The target is an SRPBCC domain-containing protein from Pinibacter, possibly just one domain of it: MELPVKATVTHSFAAPAEKVFDAWFDPAMISRFMFGPQLRDEQIISIHPGRKVGDSFSFVVRRQGNDYDHIGEYVEIDKPKRLVFTWAVRQDLPAKSQIVIDIEPRGTGCFMTLTHEMAKEAENFTEQAKAAWSKMLNALDGAAS

And here is our starting design, a minibinder of 63 residues: MTEEEALEYLKKKGRIKSEEPKEELMKFYRDFAKEKGEGAPDFKEVFLRKLAIVLMIMTLIFP

Predicted structure:
């Protein structure tokens, strides 16, 4: 499946790379920076990250009475420098996207580049995708500080 | 498939409230109809497959 549409955001974090990286696998952190009522009108139902390349994960939220299961699979895990996973919704399979995260140490903190790779049909959604991920990365910086 | 049929499909899947279409979905339908041609025999099949991609993205980047 081709994912030619890219939405890229960057963020400078106060926390070191290892702490920022580990947040993507920590249910408590995920519940603070990716989902929850402080981010948007939703209720967290369950947060089940995986651990290794090839593992699946599932993050379920409820919005206006409907449950949305955010699912994917870890494609690359190179702690603390790089994380790649597929990013999809169970009810819309086989449709999927991919998240590519690169992290560089910078002094006592780190610098992240996050790219959401999407199918051609998402070409009109790149600005909204950038806004959504920037909001989540701002929350991650707060949670990790 | 018509715009109305697409909206009814979305209501059944719980993706929009009943009489309130999303601008992004309406633009997607219009662009697809312009490109594909309304009379194409596989219009509905191809549209619904592509629509799933758009619905997925809208969920993943929900504001």
């Amino acid at each position: 499946m081709e994912l030619p549409v890219k939405a890229t955001v960057t963020h400078s974090f106060a926390a070191p790379a290892e702490k920022v990286f580990d947040a993507w696998f920590d249910p408590a952190m995920i519940s603070r920076f990716m989902f929850g009522p402080q981010l948007r009108d939703e209720q967290i139902i369950s947060i089940h990250p995986g651990r290794k390349v090839g593992d699946s994960f599932s993050f379920v939220v409820r919005r206006q009475g409907n449950d949305y299961d955010h699912i994917g699979e870890y494609v690359e895990i190179d702690k603390p420098k790089r994380l790649v996973f597929t990013w999809a919704v169970r009810q819309d399979l086989p449709a999927k996207s991919q998240i590519v995260i690169d992290i560089e140490p910078r002094g006592t903190g780190c610098f992240m580049t996050l790219t959401h790779e999407m199918a051609k049909e998402a070409e009109n959604f790149t600005e909204q995708a950038k806004a959504a991920w920037s909001k989540m990365l701002n929350a991650l910086d707060g949670a990790a500080s | 498939m018509t715009e109305e049929e697409a909206l009814e499909y979305l209501k059944k899947k719980g993706r929009i409230k009943s009489e309130e279409p999303k601008e992004e979905l309406m633009k997607f339908y219009r662009d697809f109809a312009k490109e594909k041609g309304e009379g194409a025999p596989d219009f509905k099949e191809v549209f619904l497959r592509k629509l799933a991609i758009v619905l997925m993205i809208m969920t993943l980047i929900f504001p």

The site spans strands, helices and loops of the target. It offers nonpolar side chains such as V89, M118 and F125, along with the charges of R40, R63, D92 and E121. The binder meets it mainly through its third helix. Every structure and every effect on binding you will hear about comes from a prediction model, not from a laboratory test. Each round makes swaps in the current lead, meaning the best binder so far.

Round one swaps L to E at position 55 and T to V at position 59. Predicted binding is reduced. L55 only grazes the target's D92, and E55 brings a like charge near it. V59 keeps the backbone hydrogen bond to the target's R63 and adds contact with its H70, while the binder's I57 loses the target's A122 and F125. Repulsion may contribute, but we cannot separate the swaps.

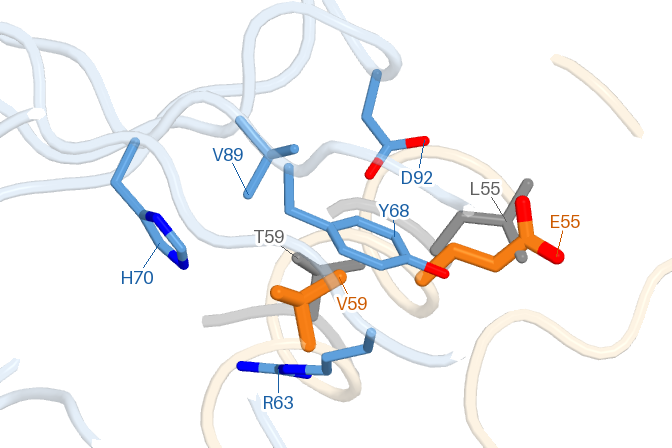
T to V at position 59 and L to E at position 55, with old side chains gray, new ones orange, and target residues including R63, H70 and D92 blue. These views use one predicted model apiece and draw its polar contacts as dashes; some don't hold up in repeat predictions, and the text doesn't count them.

Round two pairs T to V at position 59 with I to V at position 61. Against the current lead, the computed outcome is a wash. V59 again reaches the target's H70, while the shorter V61 keeps the target's Q128 but gives up its F125 and A129. Gains and losses may cancel, and we keep the starting design.

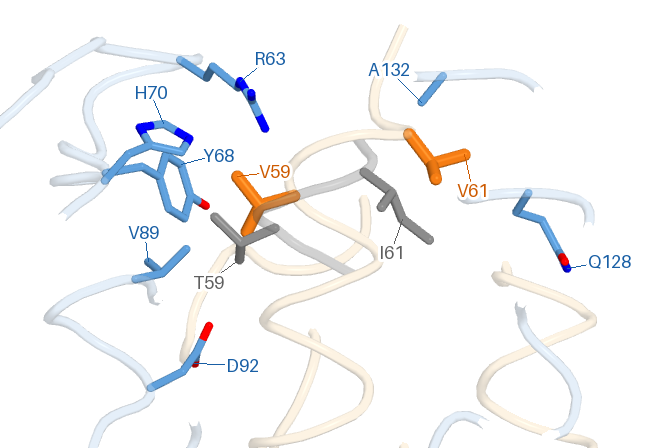
T to V at position 59 and I to V at position 61, near the target's Y68, H70 and Q128.

Round three swaps I to S at position 57, L to S at position 60 and I to N at position 61. Per the model, binding moves sharply downward. The original side chains cover nonpolar target residues including W87, V89, M118 and F125, and the variant cannot be placed reliably. Small polar groups are presumably poor substitutes on such a greasy surface.

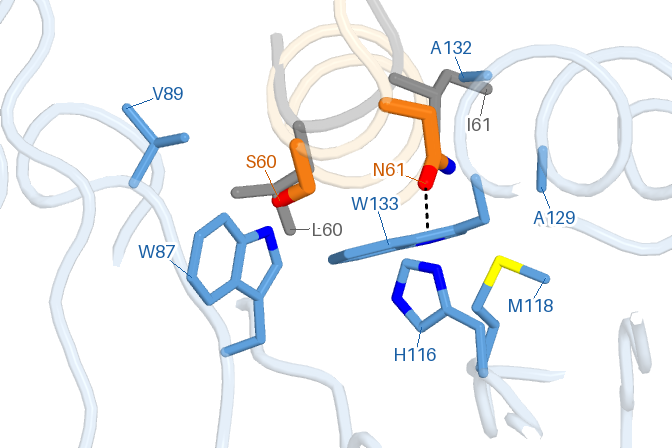
L to S at position 60 and I to N at position 61, near the target's W87, V89 and A129.

Round four, F to L at position 28 with I to R at position 57, produces much looser predicted binding. In the current lead, F28 rests against the target's E121, and I57 against its M118, A122 and F125. No dependable pose emerges, but burying arginine's charge in that nonpolar patch is a plausible cost.

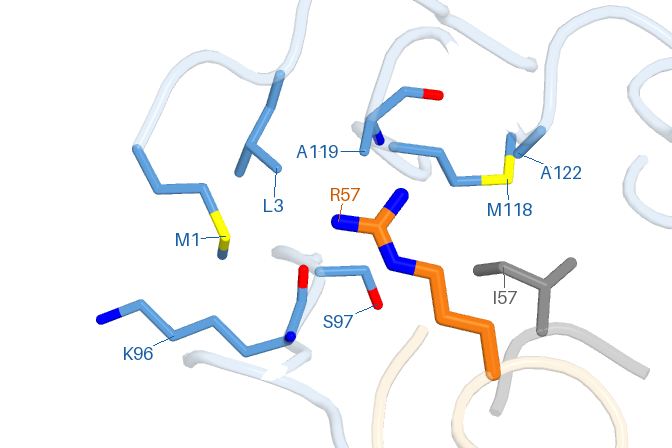
I to R at position 57, laid onto the earlier pose, near the target's M118 and A122.

Round five swaps R to L at position 15, K to E at position 50, L to I at position 55 and I to L at position 61. The modelled binding outlook is strongly negative. The binder's R15 and K50 normally form salt bridges with the target's D92 and E121. Removing both positive charges, and reversing one, probably hurts, though we have no trustworthy structure to check.

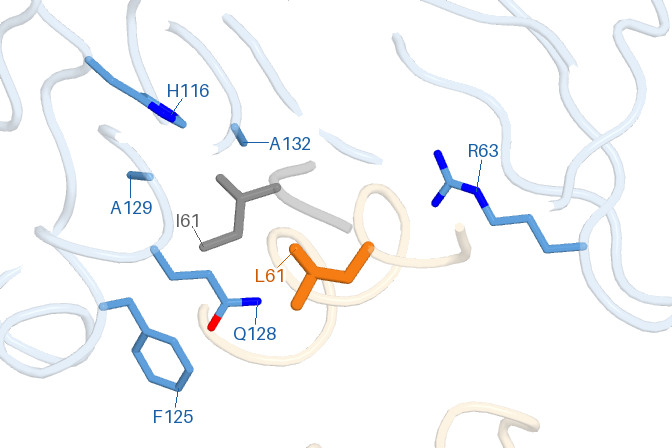
I to L at position 61, laid onto the earlier pose, near the target's F125, Q128 and A129.

Round six swaps V to T at position 46, I to V at position 53, M to K at position 56 and F to Y at position 62. We expect a far poorer binder than the current lead. The model finds no convincing placement. One suspect is position 56, where methionine nestles among the target's A88, V89, A95 and K96, and where lysine would bring a charge that prefers water.

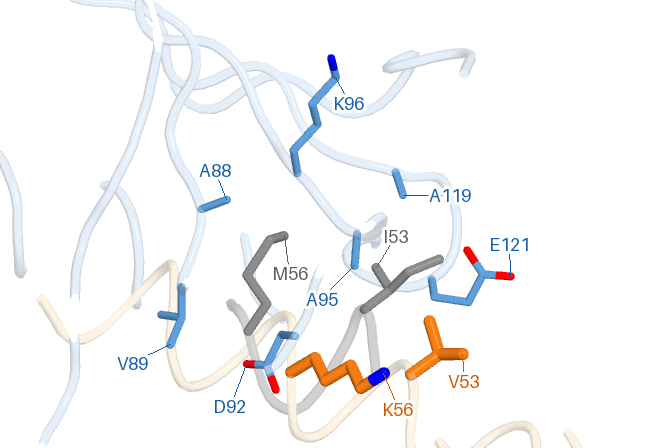
M to K at position 56 and I to V at position 53, near the target's A88, K96 and A119.

Round seven swaps R to H at position 15, I to R at position 53 and I to M at position 57. Computed binding is greatly reduced. H15 trades a salt bridge with the target's D92 for contact with its Y68, and R53 gains a bridge to the target's E121. M57 touches the target's H116 and M118 but leaves its A122 and F125, and the binder's L60 loses the target's H70, A88 and V89. New charge pairs apparently cannot make up for the disturbed packing.

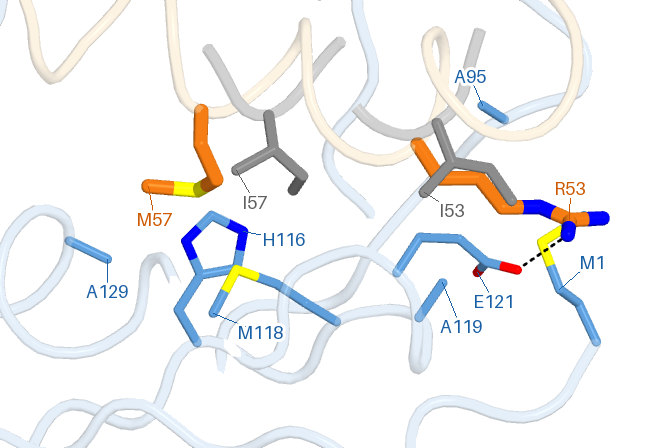
I to M at position 57 and I to R at position 53, near the target's H116, M118 and E121.

Round eight swaps K to N at position 50, I to W at position 57 and P to Y at position 63. The predicted outcome is a heavy loss. Asparagine cannot replace lysine's salt bridge to the target's E121, and tryptophan may be too bulky beside the target's M118 and F125. Without a reliable pose, both explanations remain guesses.

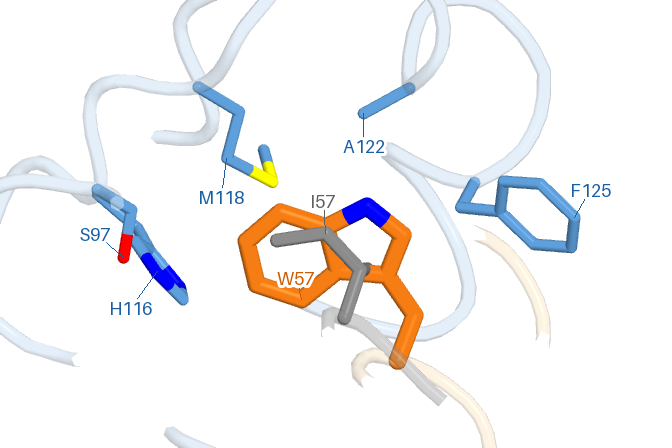
I to W at position 57, near the target's M118, A122 and F125.

Round nine swaps E to I at position 24 and L to E at position 55. Per the model, binding moves upward. Position 24 touches the target's F125 before and after, but isoleucine is probably a better partner for an aromatic ring. E55 again sits near the target's D92, so that like charge can be tolerated. Meanwhile the binder's K13 gains a salt bridge to the same aspartate, and its L60 now lies against the target's A129, A132 and W133. Both swaps go into the current lead.

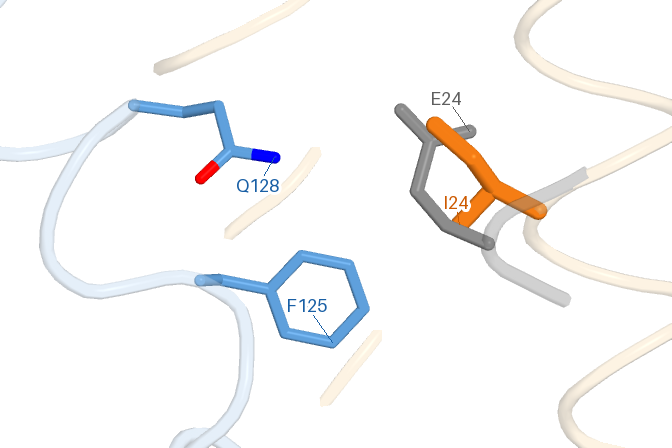
E to I at position 24, near the target's F125 and Q128.

Round ten swaps K to F at position 50, M to F at position 56, L to E at position 60 and I to F at position 61. This produces far looser modelled binding. No credible pose remains. The likely costs are losing the partner for the target's E121, putting an acid against its A129 and W133, and crowding the interface with rigid rings.

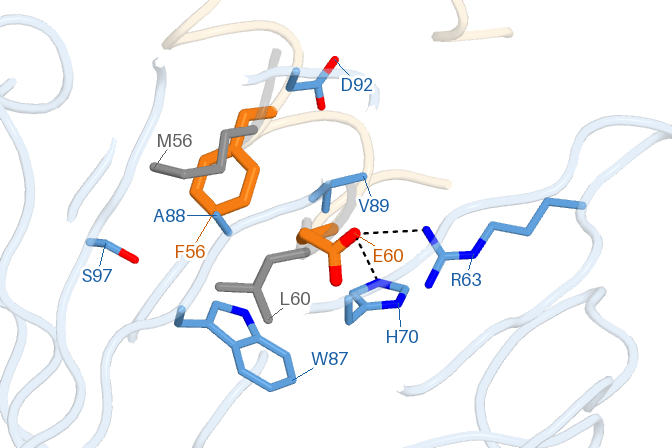
M to F at position 56 and L to E at position 60, near the target's H70, W87 and V89.

Round eleven swaps I to Y at position 53, E to N at position 55 and I to L at position 57. The computed binding outlook is negative. Y53 adds hydrogen bonds to the target's backbone at K96 and A119, N55 removes the like charge, and L57 picks up the target's A122. That all sounds helpful, so the cost may lie elsewhere: the binder's K13 loses its salt bridge, and its L60 loses the target's A129 and A132.

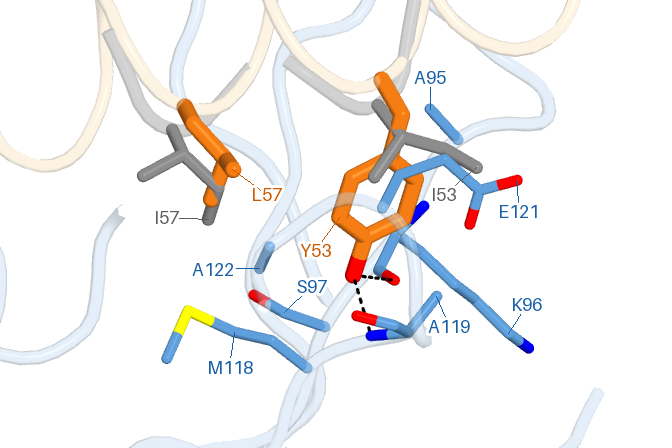
I to Y at position 53 and I to L at position 57, near the target's K96, M118 and A119.

Round twelve swaps I to F at position 53, V to G at position 54, L to Y at position 60 and I to M at position 61. The prediction is a much poorer binder than the current lead. The pose shifts, F53 loses the target's E121, and Y60 leaves the patch around the target's W133 for its F125. Neither G54 nor M61 keeps a lasting contact. Glycine may also loosen the helix.

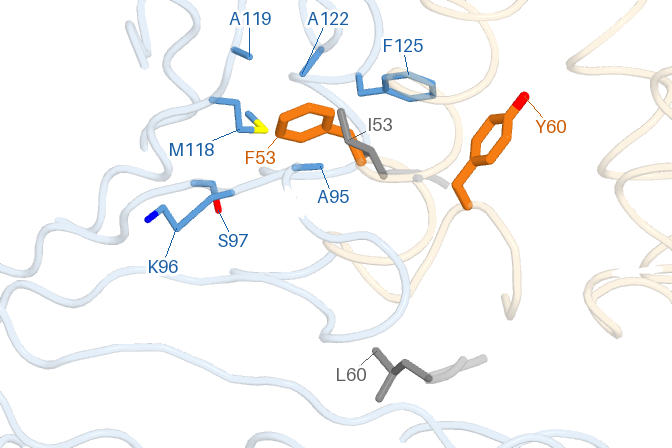
I to F at position 53 and L to Y at position 60, with the old binder laid onto the new pose, near the target's A95, A119 and F125.

Round thirteen swaps E to P at position 38, T to V at position 59 and P to N at position 63. Predicted binding is improved. Position 38 stays off the interface. V59 keeps threonine's contacts, offering a fully nonpolar side chain to the target's Y68, H70 and V89. N63 retains proline's contact with the target's R40 and adds a hydrogen bond to the target's backbone at D41, which may help. All three swaps are carried forward.

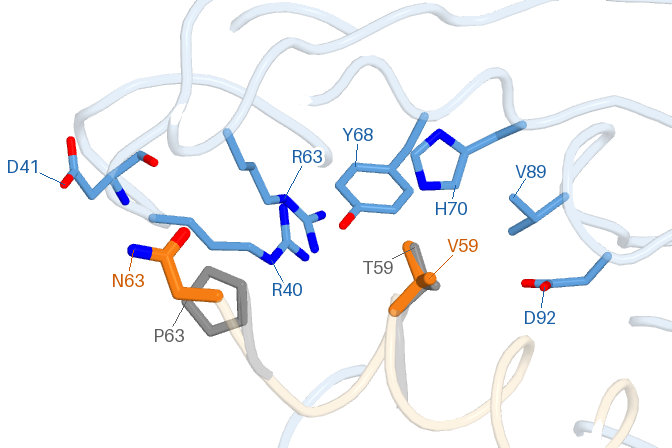
T to V at position 59 and P to N at position 63, near the target's R40, D41, Y68 and V89.

Round fourteen swaps K to L at position 17 and A to N at position 52. Against the current lead, the modelled outcome is a loss. K17 donates a hydrogen bond to the target's backbone at Q64, which leucine's side chain cannot do. N52 turns simple contact with the target's D92 into a hydrogen bond to its backbone. But the pose shifts, costing the binder M56's backbone hydrogen bond and K50's salt bridge, seemingly a poor trade.

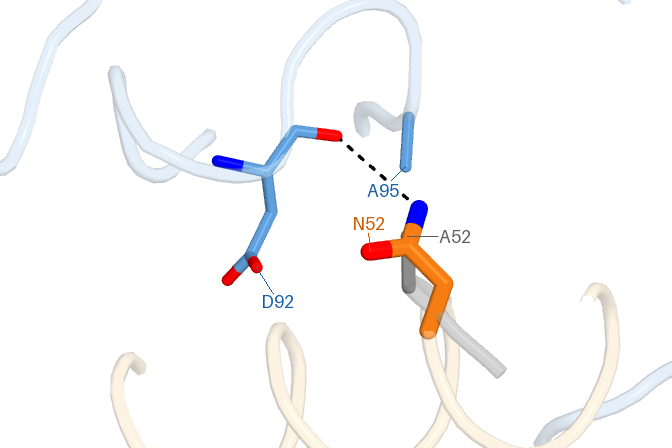
A to N at position 52, near the target's D92 and A95.

Round fifteen swaps I to K at position 24, I to L at position 53 and I to V at position 61. Per the model, binding moves steeply downward. K24 gains a hydrogen bond to the target's backbone at N124 but brings a charge near its F125, a ring that V61 no longer reaches. L53 keeps the same neighbours. Poorer nonpolar cover of that ring may matter, though the contacts do not fully explain so large a drop.

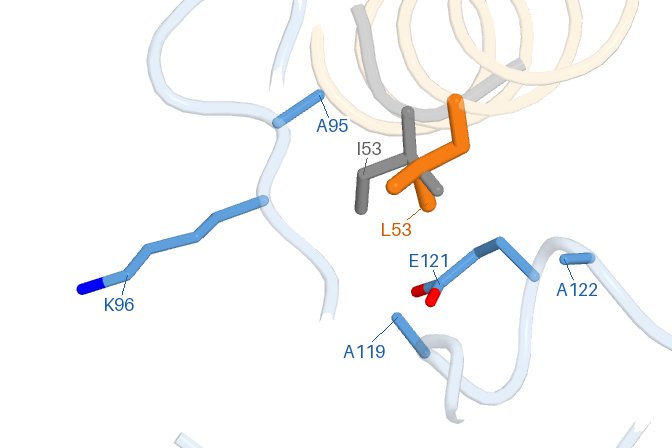
I to L at position 53, near the target's A95, A119 and E121.

Round sixteen swaps K to E at position 17, K to S at position 50, V to F at position 54 and L to V at position 60. This produces much looser computed binding. With the lysines go the hydrogen bond to the target's Q64 and the salt bridge to its E121. F54 still touches the target's F125, but the binder shifts, and V60 leaves the target's W133 for its R40 and R63. Several anchors seem to fail together.

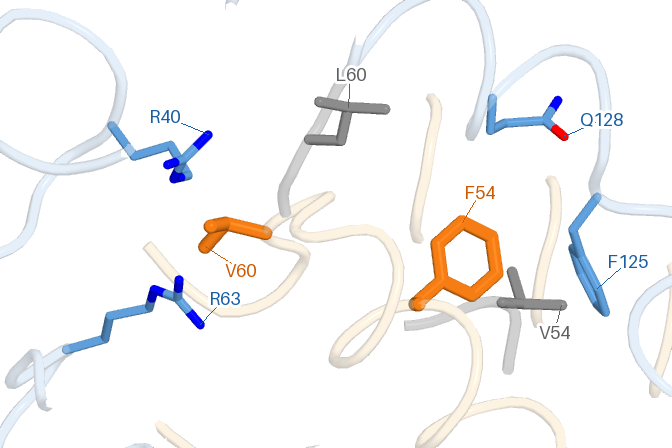
L to V at position 60 and V to F at position 54, with the old binder laid onto the new pose, near the target's R40, R63 and F125.

Round seventeen swaps E to K at position 3, K to R at position 13, R to D at position 30 and I to V at position 53. The predicted binding outlook is positive. Positions 3 and 30 make no persistent target contact. R13 keeps the salt bridge to the target's D92 and adds a hydrogen bond to its backbone at Q91. V53 lets go of the target's A95 but holds its A119 and E121, and the binder's K17 gains a hydrogen bond to the target's N66. The richer polar network is a plausible reason, and all four swaps stay.

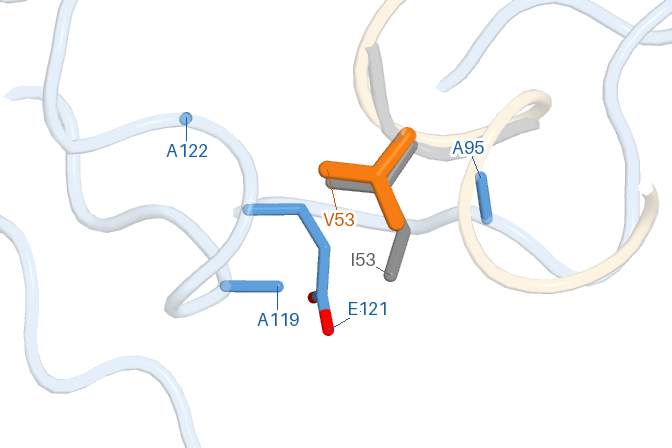
I to V at position 53, near the target's A95, A119 and E121.

That gives us the best design overall, predicted to bind far better than the start: MTKEEALEYLKKRGRIKSEEPKEILMKFYDDFAKEKGPGAPDFKEVFLRKLAVVEMIMVLIFN

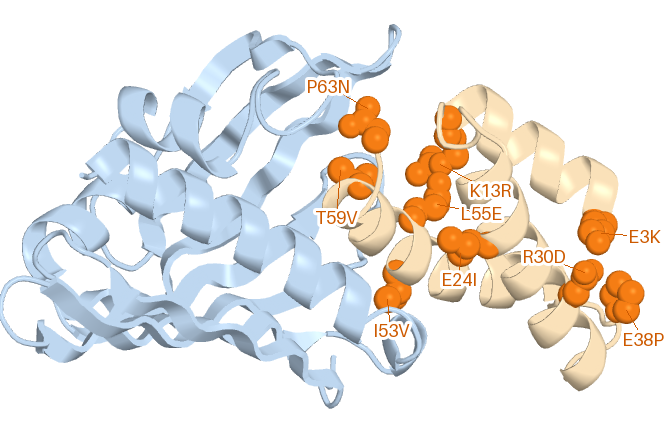
The whole final complex, with the target pale blue, the binder pale orange, and side chains that differ from the start as orange spheres.

So what does this target want? The swaps all come in groups, so single-position lessons are inferences. The predictions favor a nonpolar helix face of moderately sized side chains. M56 sits by the target's A88 and V89, I57 by its M118 and F125, V59 by its Y68, and L60 by its A129 and W133. The binder's I24, V54 and I61 complete the cover of the target's F125, and valine or isoleucine suits position 53.

Around that core, they favor positive charges and hydrogen bond donors: R13 and R15 for the target's D92, K50 for its E121, K17 for its Q64 and N66, and N63 for its backbone at D41. They disfavor charged, small polar or bulky aromatic side chains among positions 56, 57 and 60, giving up the lysines at 17 and 50, and any new polar contact that comes at the expense of the core's fit.